# Fitting a nanobody to a Pseudomonas RsaL-like protein

The surface this nanobody covers is formed by two helical stretches and their adjoining loops on an RsaL-like HTH domain-containing protein from Pseudomonas. It offers a mix of hydrophobic side chains, polar groups and exposed backbone.

Target sequence: MKLLNTSTVREVARQAISLRLDQKQSQTEFWSRFGISQACASRIECTSQVPAPVYILLRLYLSGRLQESDLAQRPQ

Starting nanobody: QVQLVESGGALVQPGGSLRLSCAASGFTTRLYIMRWYRQAPGKEREWVAGMSTDGSIISYEDSVKGRFTISRDDARNTVYLQMNSLKPEDTAVYYCNVSSRGDYWGQGTQVTVSS

Predicted structure:
């Protein structure tokens, strides 16, 4: 999985982290909706390196294009 | 108490312009993703535009791209939707929305585009 770390990607990561913290969500609460593990979420928040598919989802989410129902749900 | 109040809806001729406002109270708009939706009679509510917390990430529904512009004025705690080149298909009640741990909606403002 390709990790991205350009200035644009770091800004998207910063906005996601800021949103999570401002809304008082845990890493698990926020990031599980994007289908990633807490370990991956912690790595993103520490390094600002974002897997390309996650970056695409974040841009869609941060621009308001996605509804909550569009985000990952637990498989049955 | 979180409130969103939309305003600026009017009757306008095709090709005209309107600016909608969404005044927020009980929260600061710069901390939230802000969205506009619309609902035409007999249709489901549809997403129109959205904007990230700092305004740097913006997206539009395809049918409004190039005609509508979302913006914010943080000093007034207000989000705008500038609508140009209006068409009869744009006739709807327009709602602003913020989503966090719950969804908050305004009561809507009616836009009517008719000759």
């Amino acid at each position: 999985m390709k990790l991205l770390n350009t200035s644009t990607v770091r800004e998207v990561a910063r906005q996601a982290i800021s949103l999570r913290l401002d809304q008082k969500q845990s890493q698990t609460e926020f990031w599980s909706r994007f289908g990633i593990s807490q370990a991956c979420a912690s790595r993103i928040e520490c390094t600002s390196q974002v897997p390309a598919p996650v970056y695409i989802l974040l841009r869609l989410y941060l621009s308001g294009r996605l509804q909550e129902s569009d985000l990952a749900q637990r498989p049955q | 108490q979180v409130q969103l109040v939309e305003s600026g809806g009017a009757l306008v001729q095709p090709g005209g312009s309107l600016r909608l406002s969404c005044a927020a109270s009980g929260f600061t708009t710069r901390l939230y993703i802000m969205r506009w939706y619309r609902q035409a009679p007999g249709k489901e509510r549809e997403w129109v535009a959205g904007m990230s917390t700092d305004g740097s990430i913006i997206s539009y529904e395809d049918s409004v791209k190039g005609r509508f512009t979302i913006s914010r004025d943080d000093a007034r705690n207000t989000v705008y939707l500038q609508m140009n080149s209006l068409k009869p298909e744009d006739t709807a009640v327009y709602y602003c929305n913020v989503s966090s741990r719950g969804d908050y909606w305004g009561q809507g403002t009616q836009v009517t585009v008719s000759s």

All structures and outcomes here come from computed predictions, not from measurements. Numbering runs sequentially along each chain, without an antibody scheme. Target residues are always introduced by the word "target"; all others belong to the binder. Each mutant is made from, and compared with, the best design so far, and its edits carry forward only where stated.

## CDR1 and CDR2 along the helix bearing target Q15

L31 rests against target D22, and Y32 against target Q23. D54 forms a salt bridge with target R14 and a hydrogen bond with target Q15, near the like-charged target E11. Does binding get better or worse with L31H, Y32A and D54R?

Result: Most likely neither. H31 still meets target D22 and adds a backbone hydrogen bond to target Q23, A32 has no lasting contact, and R54 bonds to target S18. Gains and losses may cancel.

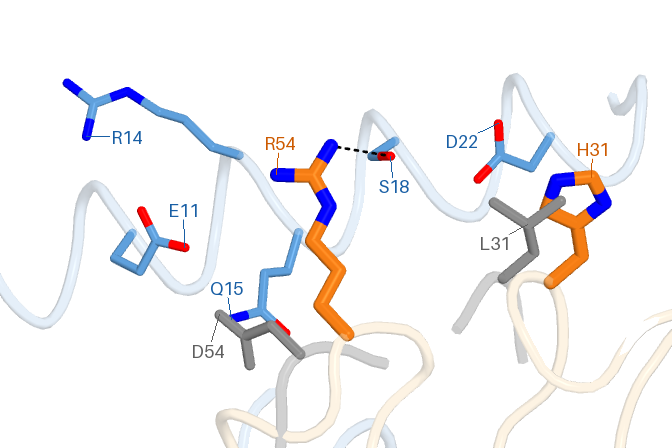
L31H and D54R near target E11, R14, Q15, S18 and D22, with old side chains gray, new ones orange and target residues blue. These views use one predicted model apiece and draw its polar contacts as dashes; a bond that most other predictions lack is treated as absent in the text.

What is the likely effect of L31G, which removes the side chain lying against target D22?

Result: Likely no real change in binding. G31 only grazes target L19 and D22, suggesting that the leucine's packing contributes little.

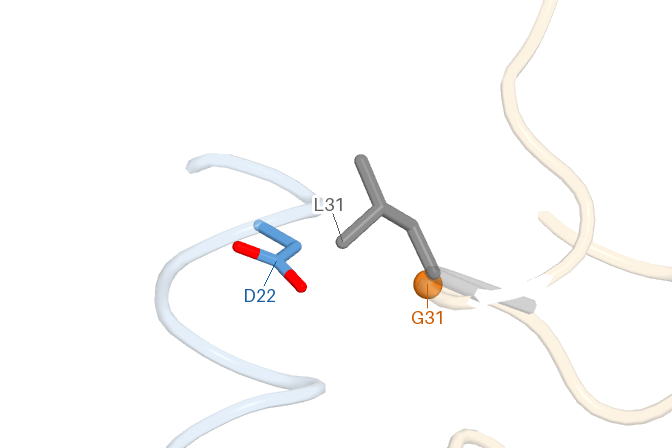
L31G beside target D22.

T53 lightly brushes target Q15 and L19. How does T53P affect affinity?

Result: Predicted affinity increases, and T53P carries forward. P53 only skims target Q15 and L62, but neighbouring D54 gains packing and a backbone hydrogen bond with target Q15. Proline restricts the backbone and may hold the loop in a shape that suits this helix.

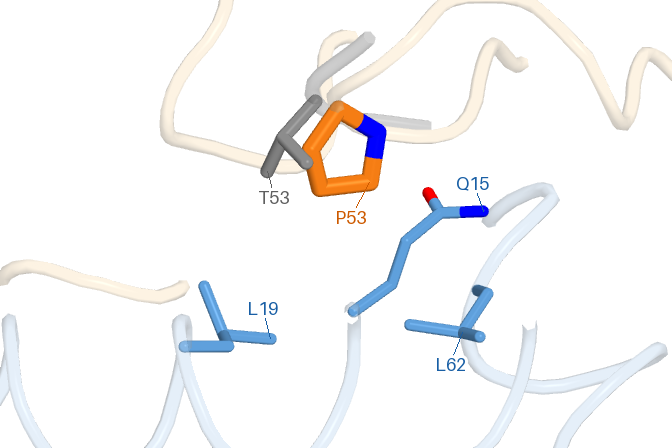
T53P with target Q15, L19 and L62.

## CDR contacts around target L62, Q23 and Q15

I33 nestles against target L19, Y61 and L62. P53 has marginal contact with target Q15 and L62, as does S100 with target Q23. Is the mutant carrying I33P, P53D and S100V worse at binding than the best design so far?

Result: Yes, it is predicted to be far worse. No reliable bound arrangement emerges. Disturbed hydrophobic packing at position 33 or loss of the proline at 53 could be responsible, but the three edits cannot be separated.

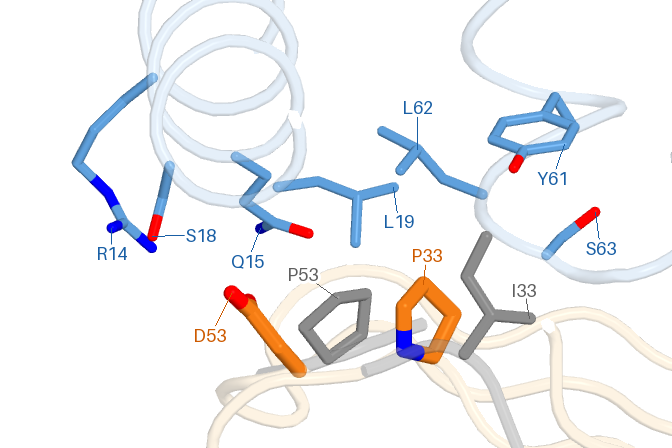
I33P and P53D among target Q15, L19, Y61 and L62.

S52 sits against target L62, with a hydrogen bond joining their backbones, while S100 just reaches target Q23. With S52H and S100G, does the nanobody hold on more tightly?

Result: Seemingly not; its predicted grip loosens greatly. H52 leans on target Q15 and L62 without the backbone bond, and G100 grazes target E68. Although Y37 and S59 gain contacts, D54 loses its packing and backbone bond to target Q15. Histidine may be too bulky here, though S100G could also contribute.

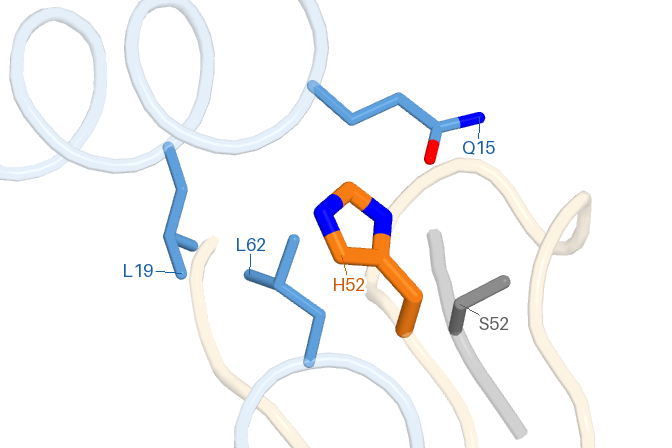
S52H with target Q15 and L62.

S99 makes faint contact with target E68. What does S99D do to complex formation?

Result: It is predicted to leave complex formation about the same. D99 puts a negative charge near target E68, but water may screen the repulsion at so loose a contact.

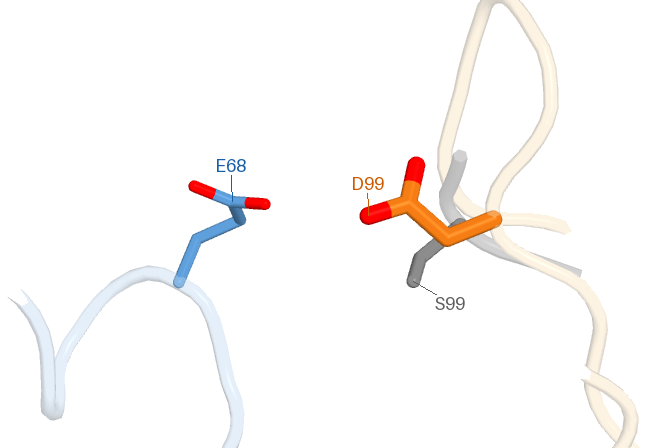
S99D near target E68.

D54 and S56 both hydrogen-bond to target Q15, and D54 also presses against it. S100 brushes target Q23. Does binding get better or worse with D54Y, S56Q and S100I?

Result: Worse, most likely. Y54 only skims target Q15 and S18. Q56 keeps a bond to target Q15 and reaches target E11, while I100 remains peripheral. Losing the aspartate's bonds may matter, but the earlier mutant containing D54R was tolerated, so the cause is uncertain.

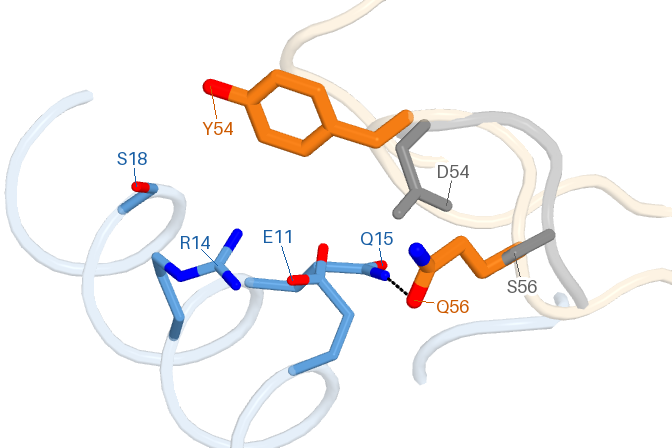
D54Y and S56Q with target E11, R14, Q15 and S18.

## The CDR2 strand beside target L62 and S63

G50 lies at the fringe of target S63, M51 pairs with that residue backbone to backbone, and S59 hydrogen-bonds to target R65. What is the likely effect of G50A, M51T and S59A?

Result: Likely a large loss in binding, and the complex cannot be modelled with confidence. Added bulk at 50, a branched side chain at 51 or the missing hydroxyl at 59 could each unsettle this close fit.

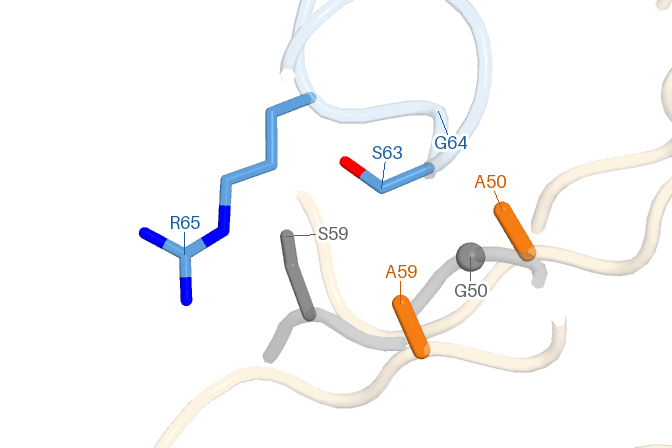
S59A and G50A near target S63, G64 and R65.

S52 has both packing and a backbone bond with target L62. How does S52G affect affinity?

Result: Predicted affinity decreases. G52 keeps the bond but loses the packing, and D54 loses its backbone bond to target Q15. Serine's small side chain probably fills a space and steadies the loop in a way flexible glycine cannot.

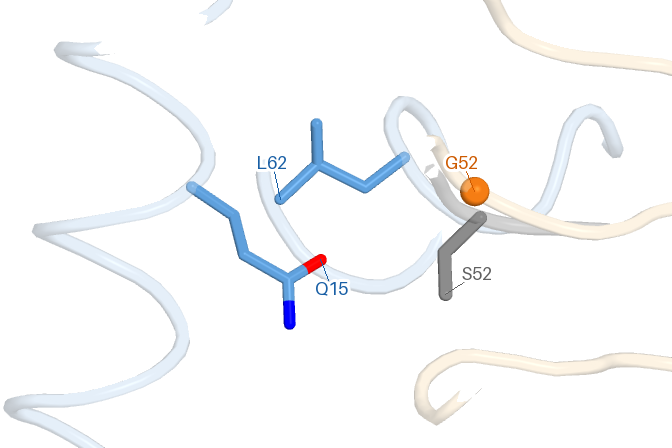
S52G with target Q15 and L62.

G50 makes only slight contact with target S63. Is the G50S mutant worse at binding than the best design so far?

Result: Yes, it is predicted to be much worse, with no dependable placement on the target. This single edit suggests that position 50 has little room for a side chain, which also fits the mutant containing G50A. A residue with little direct contact can still matter greatly.

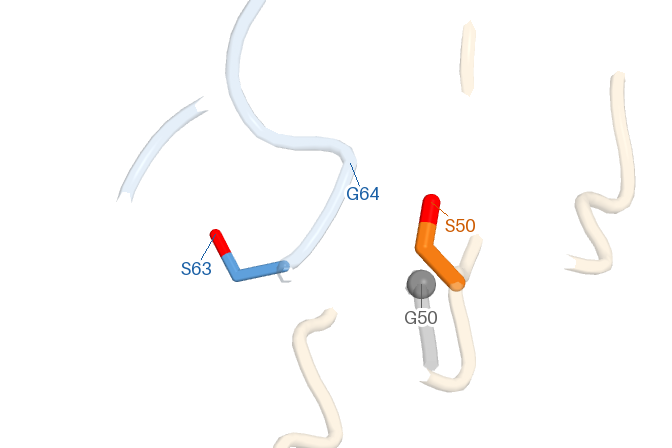
G50S beside target S63 and G64.

The backbones of M51 and S52 bond to those of target S63 and L62, respectively. With M51T and S52N, does the nanobody hold on more tightly?

Result: Seemingly not; its modelled grip loosens. Both backbone bonds disappear. N52 bonds to target Q15, while D54 loses its packing and backbone bond there. New contacts from L31, Y37 and S59 apparently cannot replace the backbone pairing, though neither edit can be blamed alone.

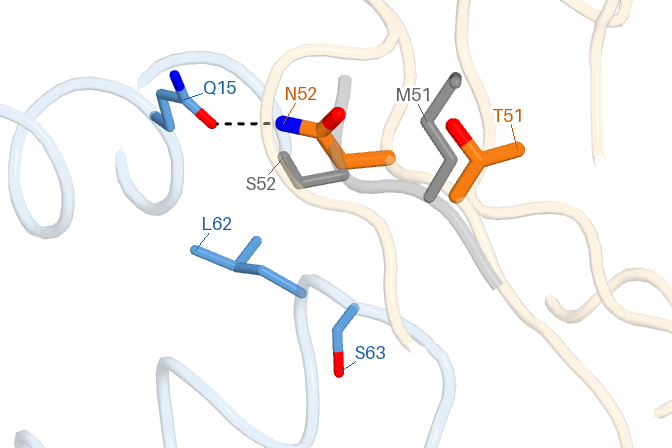
S52N and M51T with target Q15, L62 and S63.

S52D places an acid where serine lies against target L62 and bonds to its backbone. What does this do to complex formation?

Result: Complex formation is predicted to be strongly disfavoured, and no trustworthy bound structure is obtained. Burying a charge beside leucine is probably costly. Together with the histidine, glycine and asparagine mutants, this points to a site suited to serine's size and neutrality.

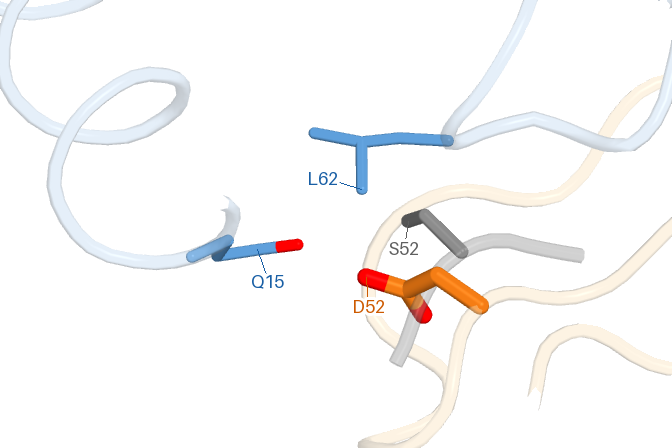
S52D with target Q15 and L62.

## CDR1 and the CDR2 segment facing target S63

In the best design so far, L31 only brushes target L19 and D22, and I58 brushes target S63. Does binding get better or worse with L31G and I58T?

Result: Better, most likely, and both edits carry forward. The new residues remain peripheral, but S59 gains hydrogen bonds to the side chain and backbone of target S63. Meanwhile S56 loses its bond to target Q15, and I57 its packing against target L62. Since L31G alone was neutral, I58T may help by repositioning S59, although that earlier comparison lacked P53.

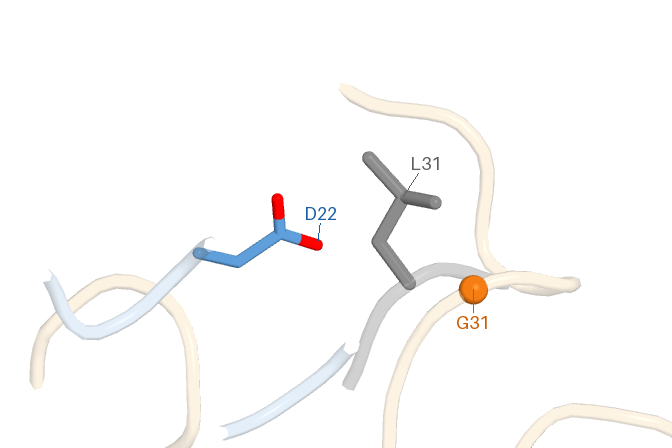
L31G next to target D22.

I57 lies against target R59 and S63, and S59 hydrogen-bonds to target S63. What is the likely effect of I57N and S59M?

Result: Likely a large loss in binding. N57 gives up that packing and merely grazes target Q15. M59 meets target L60, S63 and R65 but lacks serine's hydrogen bonds. The pair seems to prefer a hydrophobic residue at 57 and a small polar one at 59, and these edits reverse that arrangement.

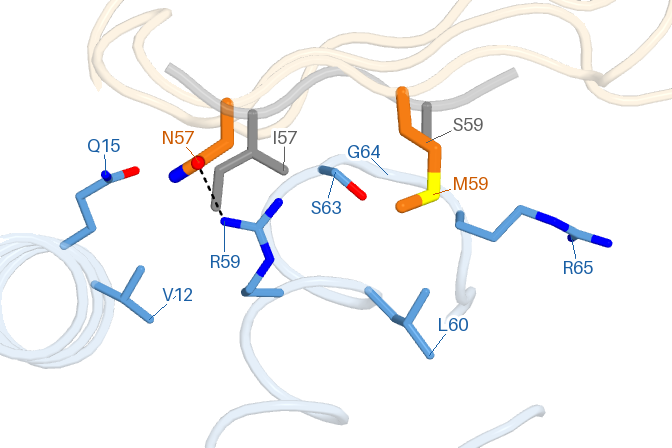
S59M and I57N among target Q15, R59, L60, S63 and R65.

I33 covers target L19, Y61 and L62, S56 skims target Q15, and S59 bonds to target S63. How do I33N, S56T and S59N affect affinity?

Result: Predicted affinity decreases sharply. N33 trades hydrophobic packing for a bond to the backbone of target Y61, and N59 loses the bonds to target S63. T56 and S52 gain bonds to target Q15. Those polar contacts probably cannot repay the losses, although each edit's share is unknown.

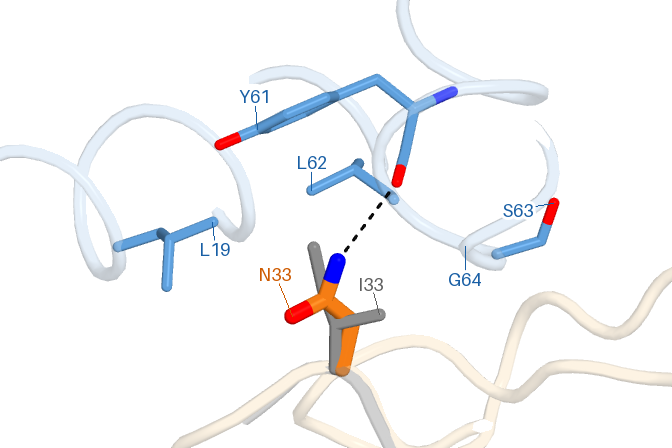
I33N facing target L19, Y61 and L62.

T28 has no lasting contact with the target. Is the T28D mutant worse at binding than the best design so far?

Result: No, they are predicted to be comparable. D28 also stays clear of the target, so its charge probably has little to act on.

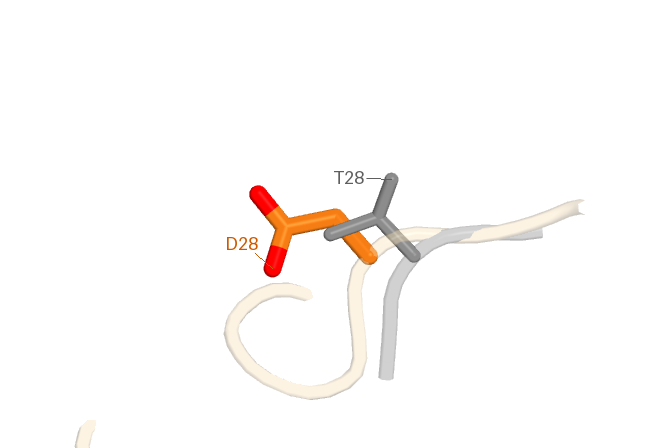
T28D, with no target residue close enough to be drawn.

Y32 rests on target D22, while D54, near target E11, holds target Q15 through packing and hydrogen bonds. With Y32F and D54G, does the nanobody hold on more tightly?

Result: Seemingly not; its predicted grip becomes much looser. F32 scarcely reaches target D22, and G54 scarcely reaches target Q15, though S56 regains a bond there. Both positions tolerated other edits in the starting design, so lost contacts may not be the whole explanation; glycine could also make the loop too flexible.

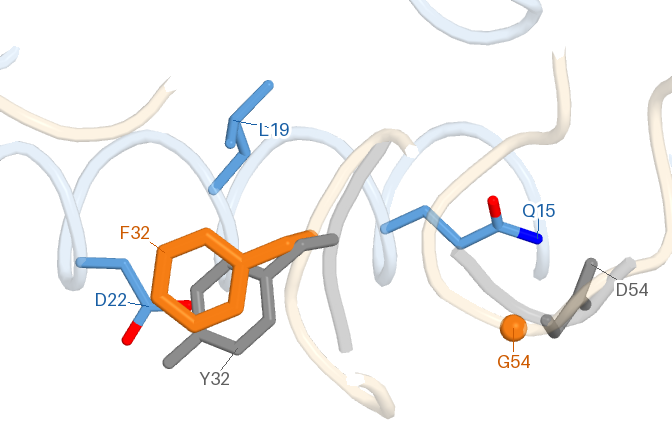
D54G and Y32F with target Q15, L19 and D22.

## CDR3 and the contact at target R59

I57 leans on target R59 and S63, S100 brushes target L19, D22 and Q23, and D103 has no persistent partner on the target. What do I57L, S100V and D103E do to complex formation?

Result: Complex formation is predicted to be favoured, and all three edits carry forward. L57 keeps the same partners, V100 grazes target Q23, and E103 remains unengaged. S52 and S56 gain bonds to target Q15, and S59 settles against target S63. Leucine's shape may let CDR2 sit more snugly, but no edit can take sole credit.

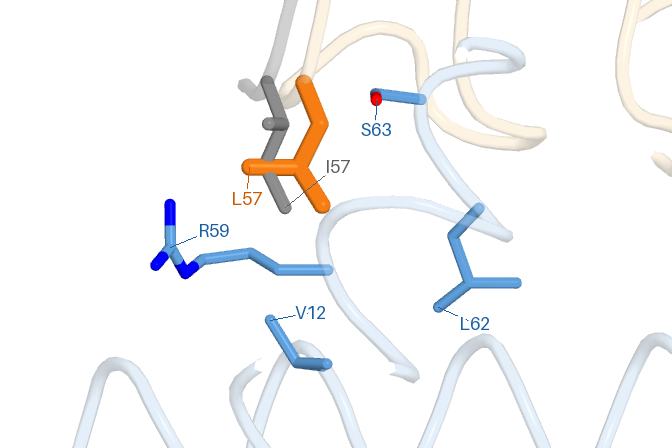
I57L with target V12, R59, L62 and S63.

S99 makes a backbone hydrogen bond to target Q23, and R101 lies against target K24 despite their shared positive charge. Does binding get better or worse with S99D and R101K?

Result: Most likely neither. D99 keeps the backbone bond while sitting near the like-charged target E68, and K101 still meets target K24. The preserved contacts plausibly explain why little changes.

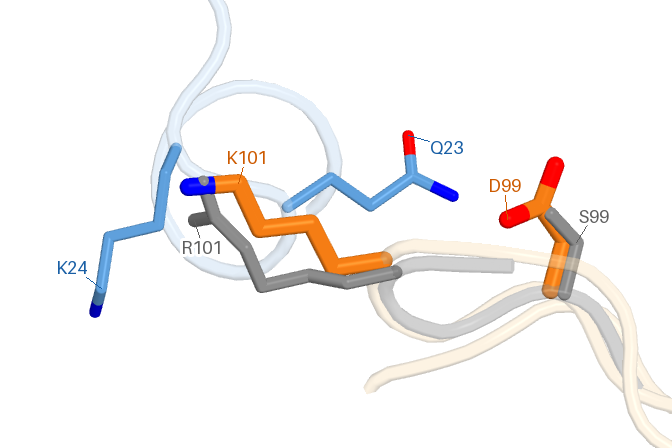
R101K and S99D near target Q23 and K24.

## The interface as a whole

The best design overall carries L31G, T53P, I57L, I58T, S100V and D103E. It is predicted to bind far better than the starting nanobody, with a confidently modelled interface.

Its sequence: QVQLVESGGALVQPGGSLRLSCAASGFTTRGYIMRWYRQAPGKEREWVAGMSPDGSLTSYEDSVKGRFTISRDDARNTVYLQMNSLKPEDTAVYYCNVSVRGEYWGQGTQVTVSS

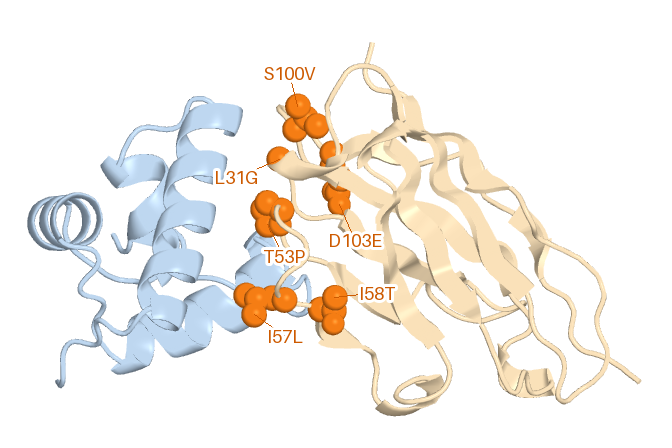
The whole complex, with the target pale blue, the binder pale orange and side chains that differ from the start as orange spheres.

The predictions favour a binder whose CDR2 backbone, at M51 and S52, pairs with target S63 and L62. That fit appears to need glycine at 50 and serine at 52, and it benefits from proline at 53. Polar S52, D54 and S56 gather around target Q15. A hydrophobic side chain at 57 suits the contact with target R59 and S63, while a small hydroxyl-bearing one at 59 suits target S63.

Beyond CDR2, the models favour hydrophobic I33 over target L19, Y61 and L62. R35 and W47 bond to the backbone of the loop around target G64, and Y37 to target Q67, although these three binder positions were never edited. Positions 28, 31, 99 and 101 tolerate the edits tried.

The clearest things to avoid are a side chain at 50 and added bulk, charge or glycine at 52. With less certainty, because the edits came in groups, the predictions also disfavour proline or asparagine at 33, threonine at 51, glycine or tyrosine at 54, asparagine at 57 and replacing the serine at 59.